Shaping a minibinder for an ArsR family transcriptional regulator

How does a small protein grip a surface that mixes backbone hydrogen-bonding groups, greasy side chains and charges of both signs? Polar groups need partners to replace the water they lose, while hydrophobic ones need a matching shape. That is the problem at this site, made mostly of strands and helices, on an ArsR family transcriptional regulator from Actinomycetes.

Target sequence: MAALEAHSARTGHSAGAGQNTRTGHSAGTTAPERAADDDTFWALEGLRSRTSDPGAVMMVGSVRTPKGYEARWQMAEQADDLFASDFADRAESLSALAHPVRLRIVQRILSDADTVQDLVATGEFGTSGQIYHHLRQLSSHGWLRAAGSGRYEVPAARVVPLLTILLGVDR

Starting minibinder, 69 residues: MEFEERRFKTYEEFEAWAEERFGVAFKGSPLFATMELSNVSPEYEYLYLTFRKNEDGSVTARSRARRRR

Modelled complex:
């Protein structure tokens, strides 16, 4: 008897969260898309219908940063173009990110820091001179930009690409 | 805000226009992209930009933006 009640305790109401994110309110007139019904490969099916052999790679993201800035992004490039490119041309941009301190600085700037003094106050990054050196490396490759009054930010157009790189290095 | 549609002879012309107008730069030569961003640049608080590379190498783009107050 008790076992039957435990199995039926939930009505499975989790579906509401995923489907309720879209209001449907007049959004149909300005919204660029209707949700596709094929849920297994919805993004892949969209890409495949718009590309030809040998295919393409796409990044897709819809995020709100901890500071409340929104970035929705999709971008695709043909596989032929990627393979014909010189992969090494990306090395310096990747190297600017590939440092534990610089990654943590970027994370703080996305969430709760704006200035060198904010970063100094965390106690995590050393002196202001050391922090400034890291900020210069990030800025010279477009991962940060100056926002006036000594503030820095991740450019809005780099947020999803940055997160996509992080996602891609996980295995 | 109203959509502006433009066509560029090359991806490089589109990229230069987007960088000068909105402060967004794209490397490479994407087949297509769509973005909707807040806090885009000092001048713009919102940008919707979509574009595709046509078979002849030209780029068709549509944009809608809102300036900061």
């Amino acid at each position: 008897m008790a076992a039957l009640e435990a199995h039926s305790a939930r009505t499975g109401h989790s579906a509401g969260a995923g489907q309720n994110t879209r209001t449907g309110h007049s959004a149909g007139t300005t919204a660029p898309e209707r949700a596709a019904d094929d849920d297994t490969f919805w993004a892949l099916e969209g890409l495949r219908s718009r590309t030809s052999d040998p295919g393409a790679v796409m990044m897709v993201g819809s995020v709100r940063t901890p500071k409340g800035y929104e970035a929705r992004w999709q971008m695709a490039e043909q596989a032929d173009d990627l393979f014909a490119s010189d992969f090494a041309d990306r090395a310096e941009s990747l190297s600017a990110l590939a440092h534990p301190v610089r990654l943590r600085i970027v994370q703080r700037i996305l969430s709760d820091a704006d200035t060198v003094q904010d970063l100094v106050a965390t106690g995590e990054f050393g002196t202001s001179g050391q922090i400034y050196h890291h900020l210069r490396q990030l800025s010279s490759h477009g991962w940060l930009r100056a926002a006036g009054s000594g503030r820095y930010e991740v450019p809005a157009a780099r947020v999803v690409p940055l997160l996509t790189i992080l996602l891609g290095v996980d295995r | 805000m109203e959509f502006e549609e433009r066509r560029f002879k090359t991806y490089e012309e589109f990229e230069a226009w987007a960088e000068e107008r909105f402060g967004v730069a794209f490397k490479g030569s994407p087949l297509f992209a769509t973005m909707e961003l807040s806090n885009v640049s000092p001048e713009y608080e919102y940008l919707y930009l979509t574009f595709r590379k046509n078979e002849d190498g030209s780029v068709t783009a549509r944009s809608r933006a809102r300036r900061r107050r």

All structures and binding outcomes here are computed predictions, with no measurements behind them. Each trial alters the reference, the best design so far, and is compared with it. Residues belong to the binder unless marked as the target's.

1. Would dropping Leu37Met + Val40Ile from consideration mean missing a better binder? Leu37, on the binder's second strand, nestles against target Ala71, Trp73, Ala156 and Ala157, and the backbone of loop residue Val40 hydrogen-bonds to target Arg145. Prediction: No, binding is expected to decline. No reliable bound arrangement emerges. Flexible methionine may fit less well than leucine, or isoleucine may crowd the loop.

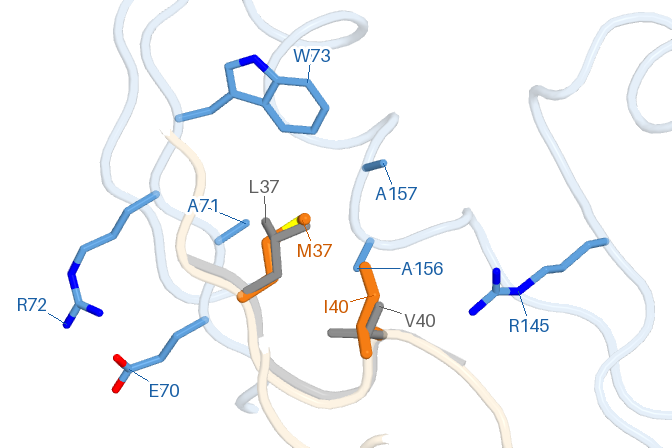
Leu37Met + Val40Ile, with old side chains gray, new ones orange, and target residues, including Trp73, Arg145 and Ala157, blue. Dashes in these pictures mark polar contacts in a single prediction; some don't hold up in repeat predictions, and the text doesn't count them.

2. What is Thr34Ile + Ser41Ala likely to do to binding? Thr34, on the second strand, meets target Gln74 through backbone pairing, a side-chain hydrogen bond and packing, while loop residue Ser41 only grazes target Arg145. Prediction: Likely diminish it. The binder's placement becomes uncertain. Losing the threonine hydroxyl is a plausible cause, though the two changes are not separated.

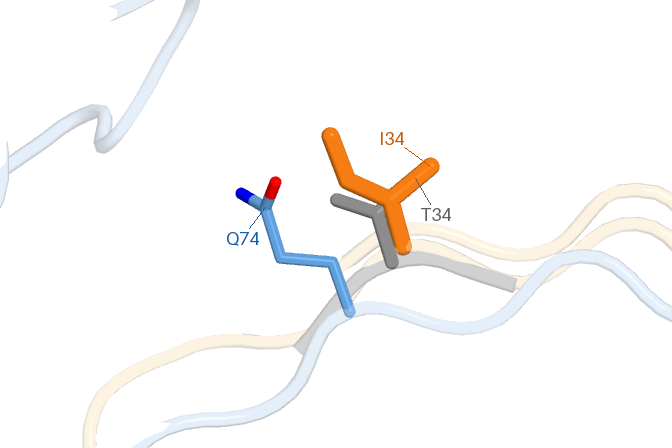
Thr34Ile beside target Gln74.

3. Could Leu31Asp + Glu36Pro give the binder a tighter hold? On the second strand, Leu31 pairs backbones with target Ala76 and rests on target Gln78; Glu36 pairs backbones and forms a salt bridge with target Arg72. Prediction: No, the modelled hold is far looser. No dependable complex results. Proline lacks an amide hydrogen and suits strands poorly, so it may break the pairing, and aspartate may add its own cost.

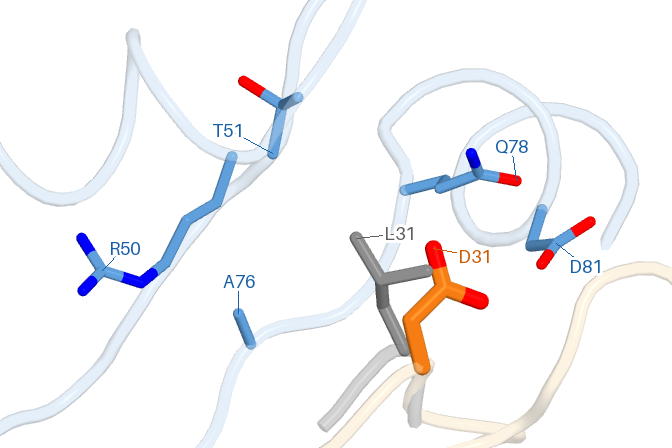
Leu31Asp overlaid on the reference's pose, near target Thr51, Ala76, Gln78 and Asp81.

4. Is Phe32Leu + Asn39Ser an upgrade over the reference? Strand residue Phe32 lies against target Leu47, Arg50, Met58 and Ala76, while loop residue Asn39 touches target Tyr69 and hydrogen-bonds to target Arg145 and Glu153. Prediction: No, it is a large predicted downgrade. The binder cannot be placed with confidence. Both side chains shrink, and either may fall short of its partners.

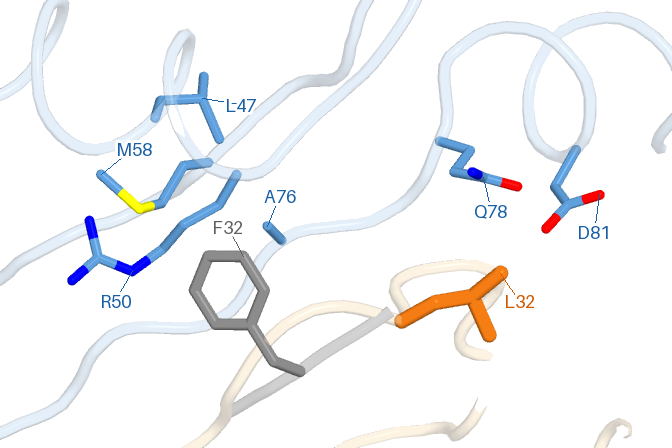
Phe32Leu overlaid on the reference's pose, near target Leu47, Arg50, Met58 and Ala76.

5. How does Phe26Leu + Met35Ile change affinity? Loop residue Phe26 leans on target Met75, and strand residue Met35 on target Trp73. Prediction: It probably raises it, and this design becomes the reference. Leu26 and Ile35 both contact target Trp73. Isoleucine's preference for strands, or a closer fit around that ring, may explain the gain, but neither change earns the credit alone.

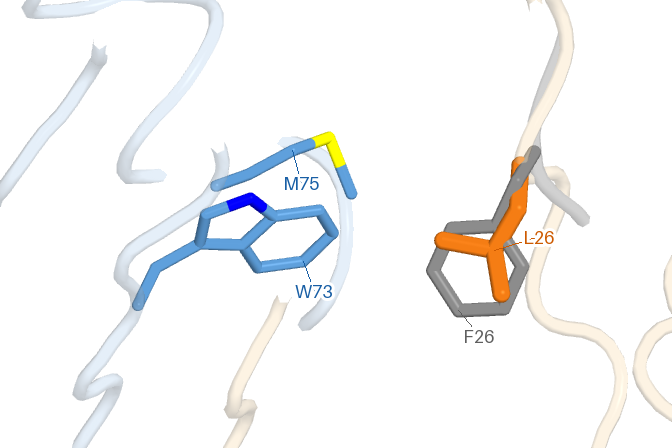
Phe26Leu with target Trp73 and Met75.

6. Does Leu31Asp + Ile35Trp make a better or a worse binder? Leu31 now touches target Thr51 and Gln78 and pairs with target Ala76, while Ile35 sits against target Trp73. Prediction: A worse binder, as modelled. Asp31 keeps the pairing and hydrogen-bonds to target Gln78, but lies near the like charge of target Asp81. Trp35 still meets target Trp73, and Thr34 gains a hydrogen bond to target Gln74. However, Val24 loses target Ala157, Leu37 loses target Trp73, and Lys53 loses its salt bridge with target Asp81. Repulsion and excess bulk may outweigh the new bonds.

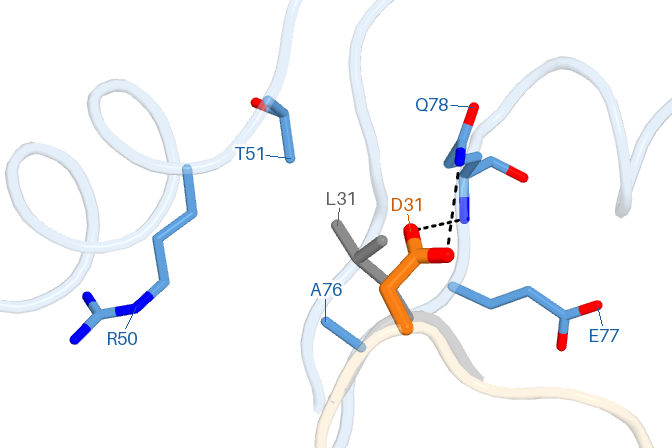
Leu31Asp with target Thr51, Ala76 and Gln78.

7. Would passing over Ala18Leu mean missing a better binder? Ala18, in the first helix, has no lasting contact with the target. Prediction: Yes, it is expected to bind better, and it joins the reference. Leu18 also stays off the interface, but Leu26 now reaches target Met75. The larger side chain may improve the binder's internal packing and so position that loop.

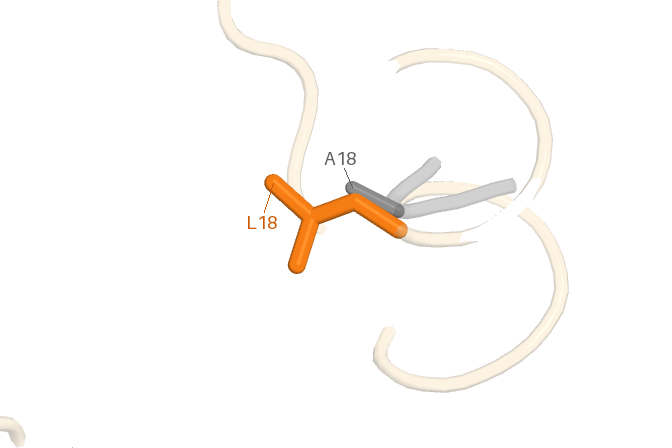
Ala18Leu, with no target residue close enough to draw.

8. What is Ser29Thr + Glu36Ala likely to do to binding? Loop residue Ser29 brushes target Glu77 and Asp81, and Glu36 forms its salt bridge with target Arg72. Prediction: Likely diminish it. Thr29 gains a hydrogen bond to target Glu77. Ala36 still pairs with and touches target Arg72, but the salt bridge is gone, which probably costs more than the new bond returns.

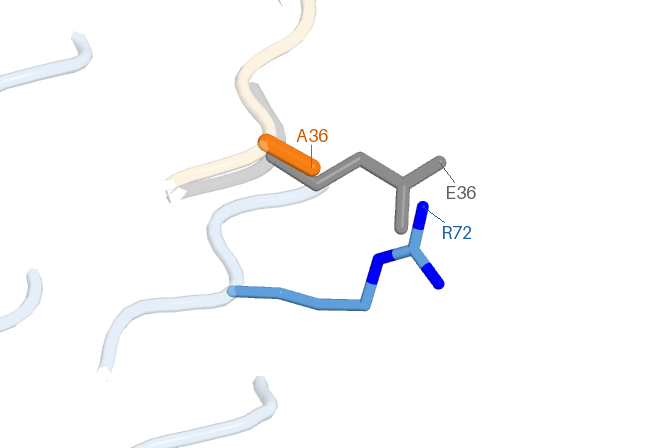
Glu36Ala beside target Arg72.

9. Could Ser29Asn tighten the binder's hold? Ser29 makes only glancing contact with target Glu77 and Asp81. Prediction: No, the computed hold stays similar, and the reference stands. Asn29 hydrogen-bonds to target Asp81, but that bond may do little more than replace one with water.

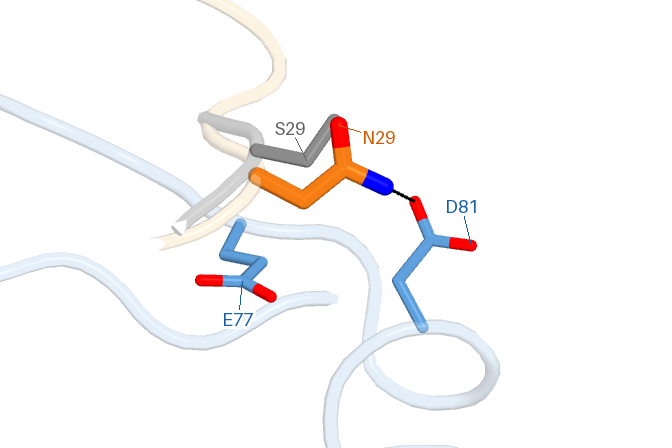
Ser29Asn with target Glu77 and Asp81.

10. Is Leu37Arg an upgrade over the reference? Leu37 sits among target Ala71, Trp73, Ala156 and Ala157. Prediction: No, it is a steep downgrade in predicted binding. The variant has no trustworthy bound position. This lone change suggests that the hydrophobic patch accommodates a long, charged side chain poorly.

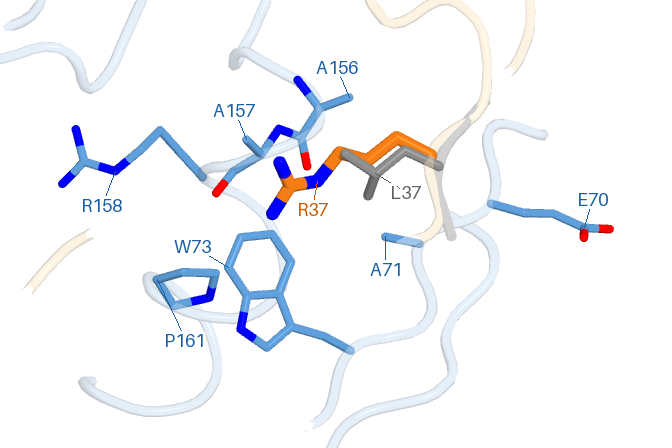
Leu37Arg overlaid on the reference's pose, near target Ala71, Trp73, Ala156, Ala157 and Arg158.

11. How does Val24Ile + Leu26Phe change affinity? Both lie in a loop, Val24 against target Ala157 and Leu26 against target Trp73 and Met75. Prediction: It probably leaves it about the same, so neither change is kept. Ile24 and Phe26 retain those partners, suggesting that this loop tolerates somewhat larger hydrophobic side chains.

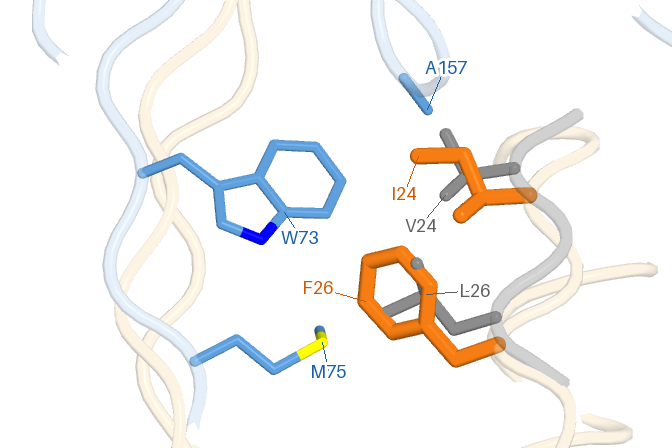
Val24Ile + Leu26Phe with target Trp73, Met75 and Ala157.

12. Does Leu37Met + Val40Pro make a better or a worse binder? Leu37 occupies the patch around target Trp73, and the Val40 backbone bonds to target Arg145. Prediction: A worse binder, as computed. Both new residues preserve those contacts, but Asn39 loses its hydrogen bond to target Glu153. Proline may reshape the loop. Methionine, shared with trial 1, is also suspect, although neither trial isolates it.

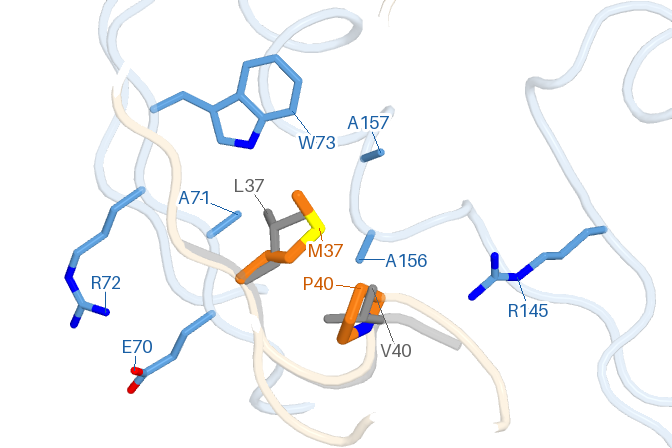
Leu37Met + Val40Pro with target Ala71, Trp73, Arg145, Ala156 and Ala157.

13. Would discarding Ser29His + Phe32Ile mean missing a better binder? Ser29 skims target Glu77 and Asp81, while Phe32 presses against target Leu47, Arg50, Met58 and Ala76. Prediction: No, modelled binding declines sharply. His29 remains marginal. Ile32 keeps its backbone bond to target Ala76 but none of the ring's packing, and Thr34 stops packing against target Gln74. The missing ring is the likeliest cause, consistent with trial 4.

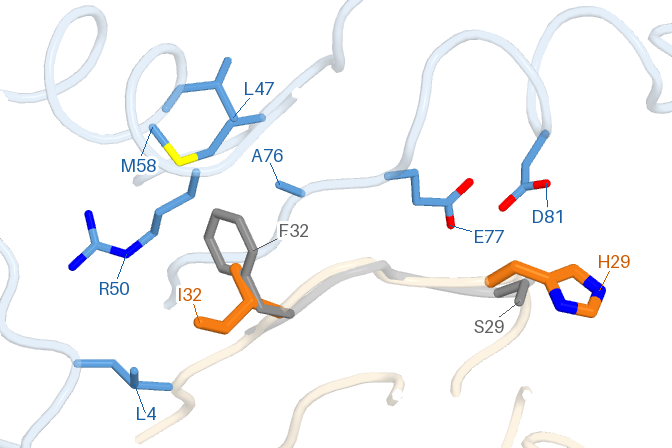
Ser29His + Phe32Ile with target Leu47, Arg50, Met58, Ala76, Glu77 and Asp81.

14. What is Leu37Ser + Ser41Asp likely to do to binding? Leu37 covers target Ala71, Trp73, Ala156 and Ala157, whereas Ser41 scarcely reaches target Arg145. Prediction: Likely diminish it greatly. No convincing bound structure appears. Small, polar serine probably leaves the hydrophobic patch unfilled, though a cost from aspartate cannot be excluded.

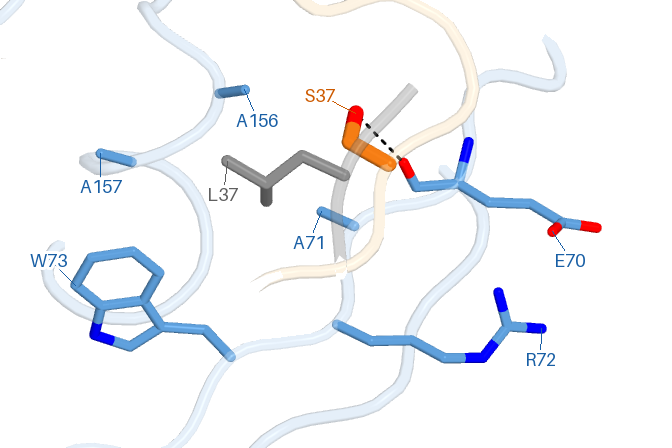
Leu37Ser with target Ala71, Trp73, Ala156 and Ala157.

15. Could Gly23Gln + Ser38Thr give a tighter hold? Loop residue Gly23 has no persistent target contact, and Ser38, ending the second strand, bonds to the backbone of target Glu70 through both backbone and side chain. Prediction: Yes, the modelled hold is tighter, and both changes enter the reference. Thr38 keeps those bonds, and Gln23 just brushes target Arg145. The contacts do not explain the gain; strand-favoring threonine or the replacement of flexible glycine may steady the binder.

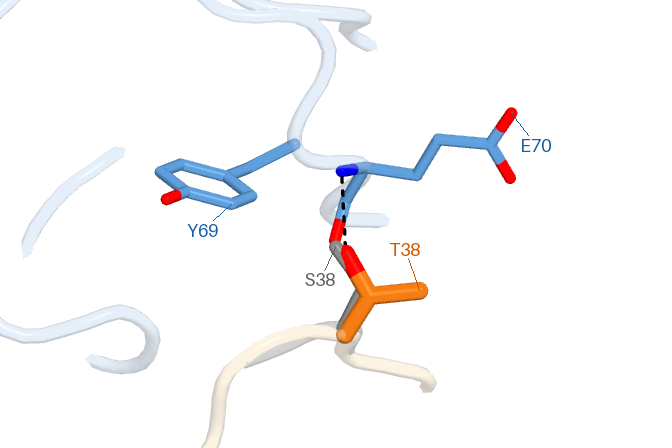
Ser38Thr with target Tyr69 and Glu70.

16. Is Arg21Glu + Ile35Ala an upgrade over the reference? Arg21, in the first helix, makes no regular target contact, and Ile35 rests on target Trp73. Prediction: No, it is a major predicted downgrade. Glu21 stays off the interface and Ala35 still touches target Trp73, so the partners alone give no explanation. Alanine may cover too little of the ring, or the charge reversal may unsettle the binder's fold.

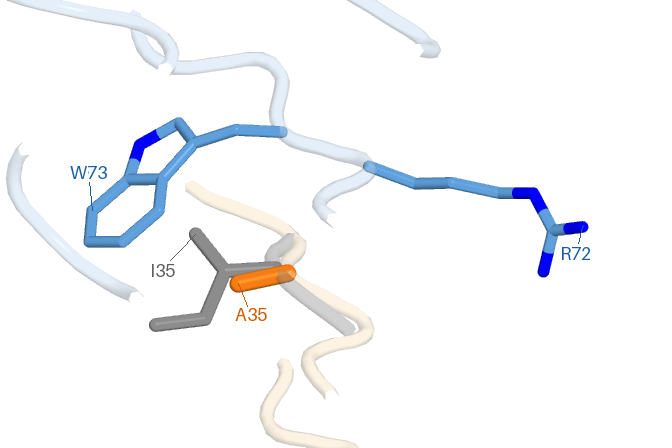
Ile35Ala with target Arg72 and Trp73.

17. How does Ser29Asn + Val40Ala change affinity? Ser29 lightly touches target Glu77 and Asp81, and the Val40 backbone bonds to target Arg145. Prediction: It probably raises it, and this design becomes the reference. Asn29 bonds to target Asp81, while Ala40 gives up the backbone bond and only grazes target Arg145 and Ala156. Pro42 gains packing against target Arg145 and Leu31 against target Gln78, as Val24 leaves target Ala157. Ser29Asn alone is neutral on an earlier reference, so the gain may come from Ala40 letting the loop resettle, or from the combination.

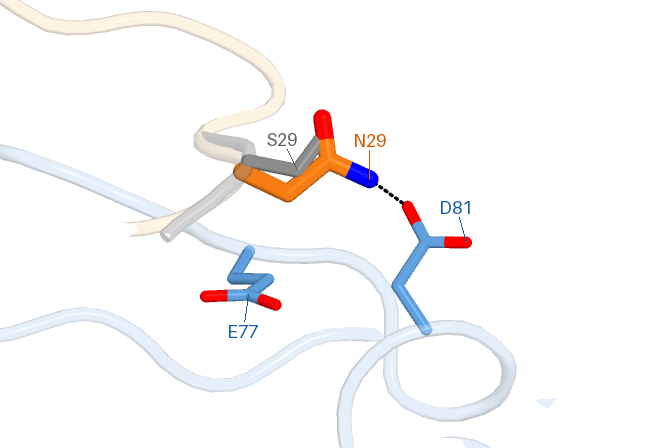
Ser29Asn beside target Glu77 and Asp81.

18. Does Ile35Leu make a better or a worse binder? Ile35 lies against target Trp73. Prediction: Neither; expected binding stays comparable, and Ile35 is retained. Leu35 meets the same ring, suggesting that hydrophobic size matters more here than where the side chain branches.

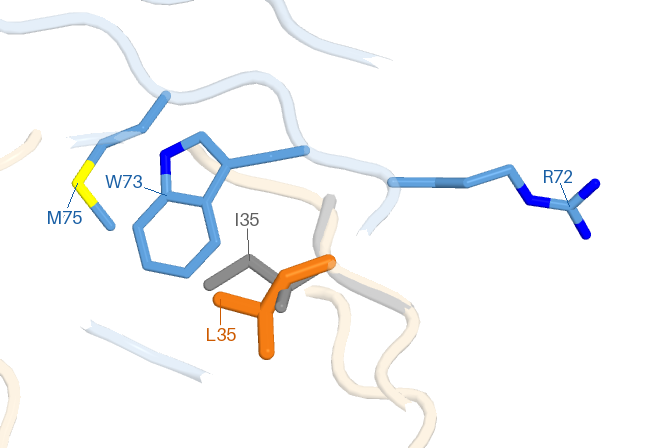
Ile35Leu with target Arg72, Trp73 and Met75.

Which design is best overall? The one from trial 17, which carries Ala18Leu + Gly23Gln + Phe26Leu + Ser29Asn + Met35Ile + Ser38Thr + Val40Ala. It is predicted to bind far better than the start, with a confidently modelled interface.

Final sequence: MEFEERRFKTYEEFEAWLEERFQVALKGNPLFATIELTNASPEYEYLYLTFRKNEDGSVTARSRARRRR

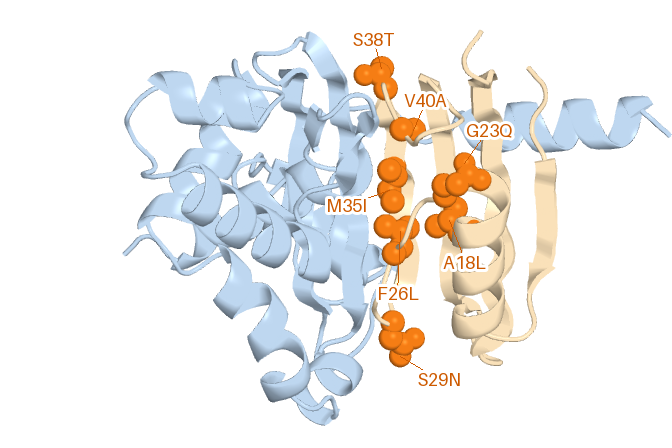
The whole final complex, with the target pale blue, the binder pale orange, and side chains that differ from the start as orange spheres.

What does this target want from a binder? The predictions favor a strand, binder residues 31 to 38, whose backbone pairs with target Ala76, Gln74, Arg72 and Glu70. Along it they favor aromatic Phe32 against target Arg50, Met58 and Ala76, isoleucine or leucine at 35 on target Trp73, and Leu37 in the patch of target Ala71, Trp73, Ala156 and Ala157. Polar partners complete the favored interface: Thr34 at target Gln74, Glu36 at target Arg72, a hydroxyl at 38 for the backbone of target Glu70, Asn39 at target Glu153, and Lys53 at target Asp81. A hydrophobic residue at 26 covers target Trp73 and Met75, apparently helped from a distance by Leu18.

The predictions most directly disfavor arginine at 37. With less certainty, because these changes come in pairs, they also argue against serine or methionine at 37, aliphatic replacements for Phe32, alanine or tryptophan at 35, aspartate at 31, isoleucine at 34, and proline or alanine in place of the salt-bridging Glu36.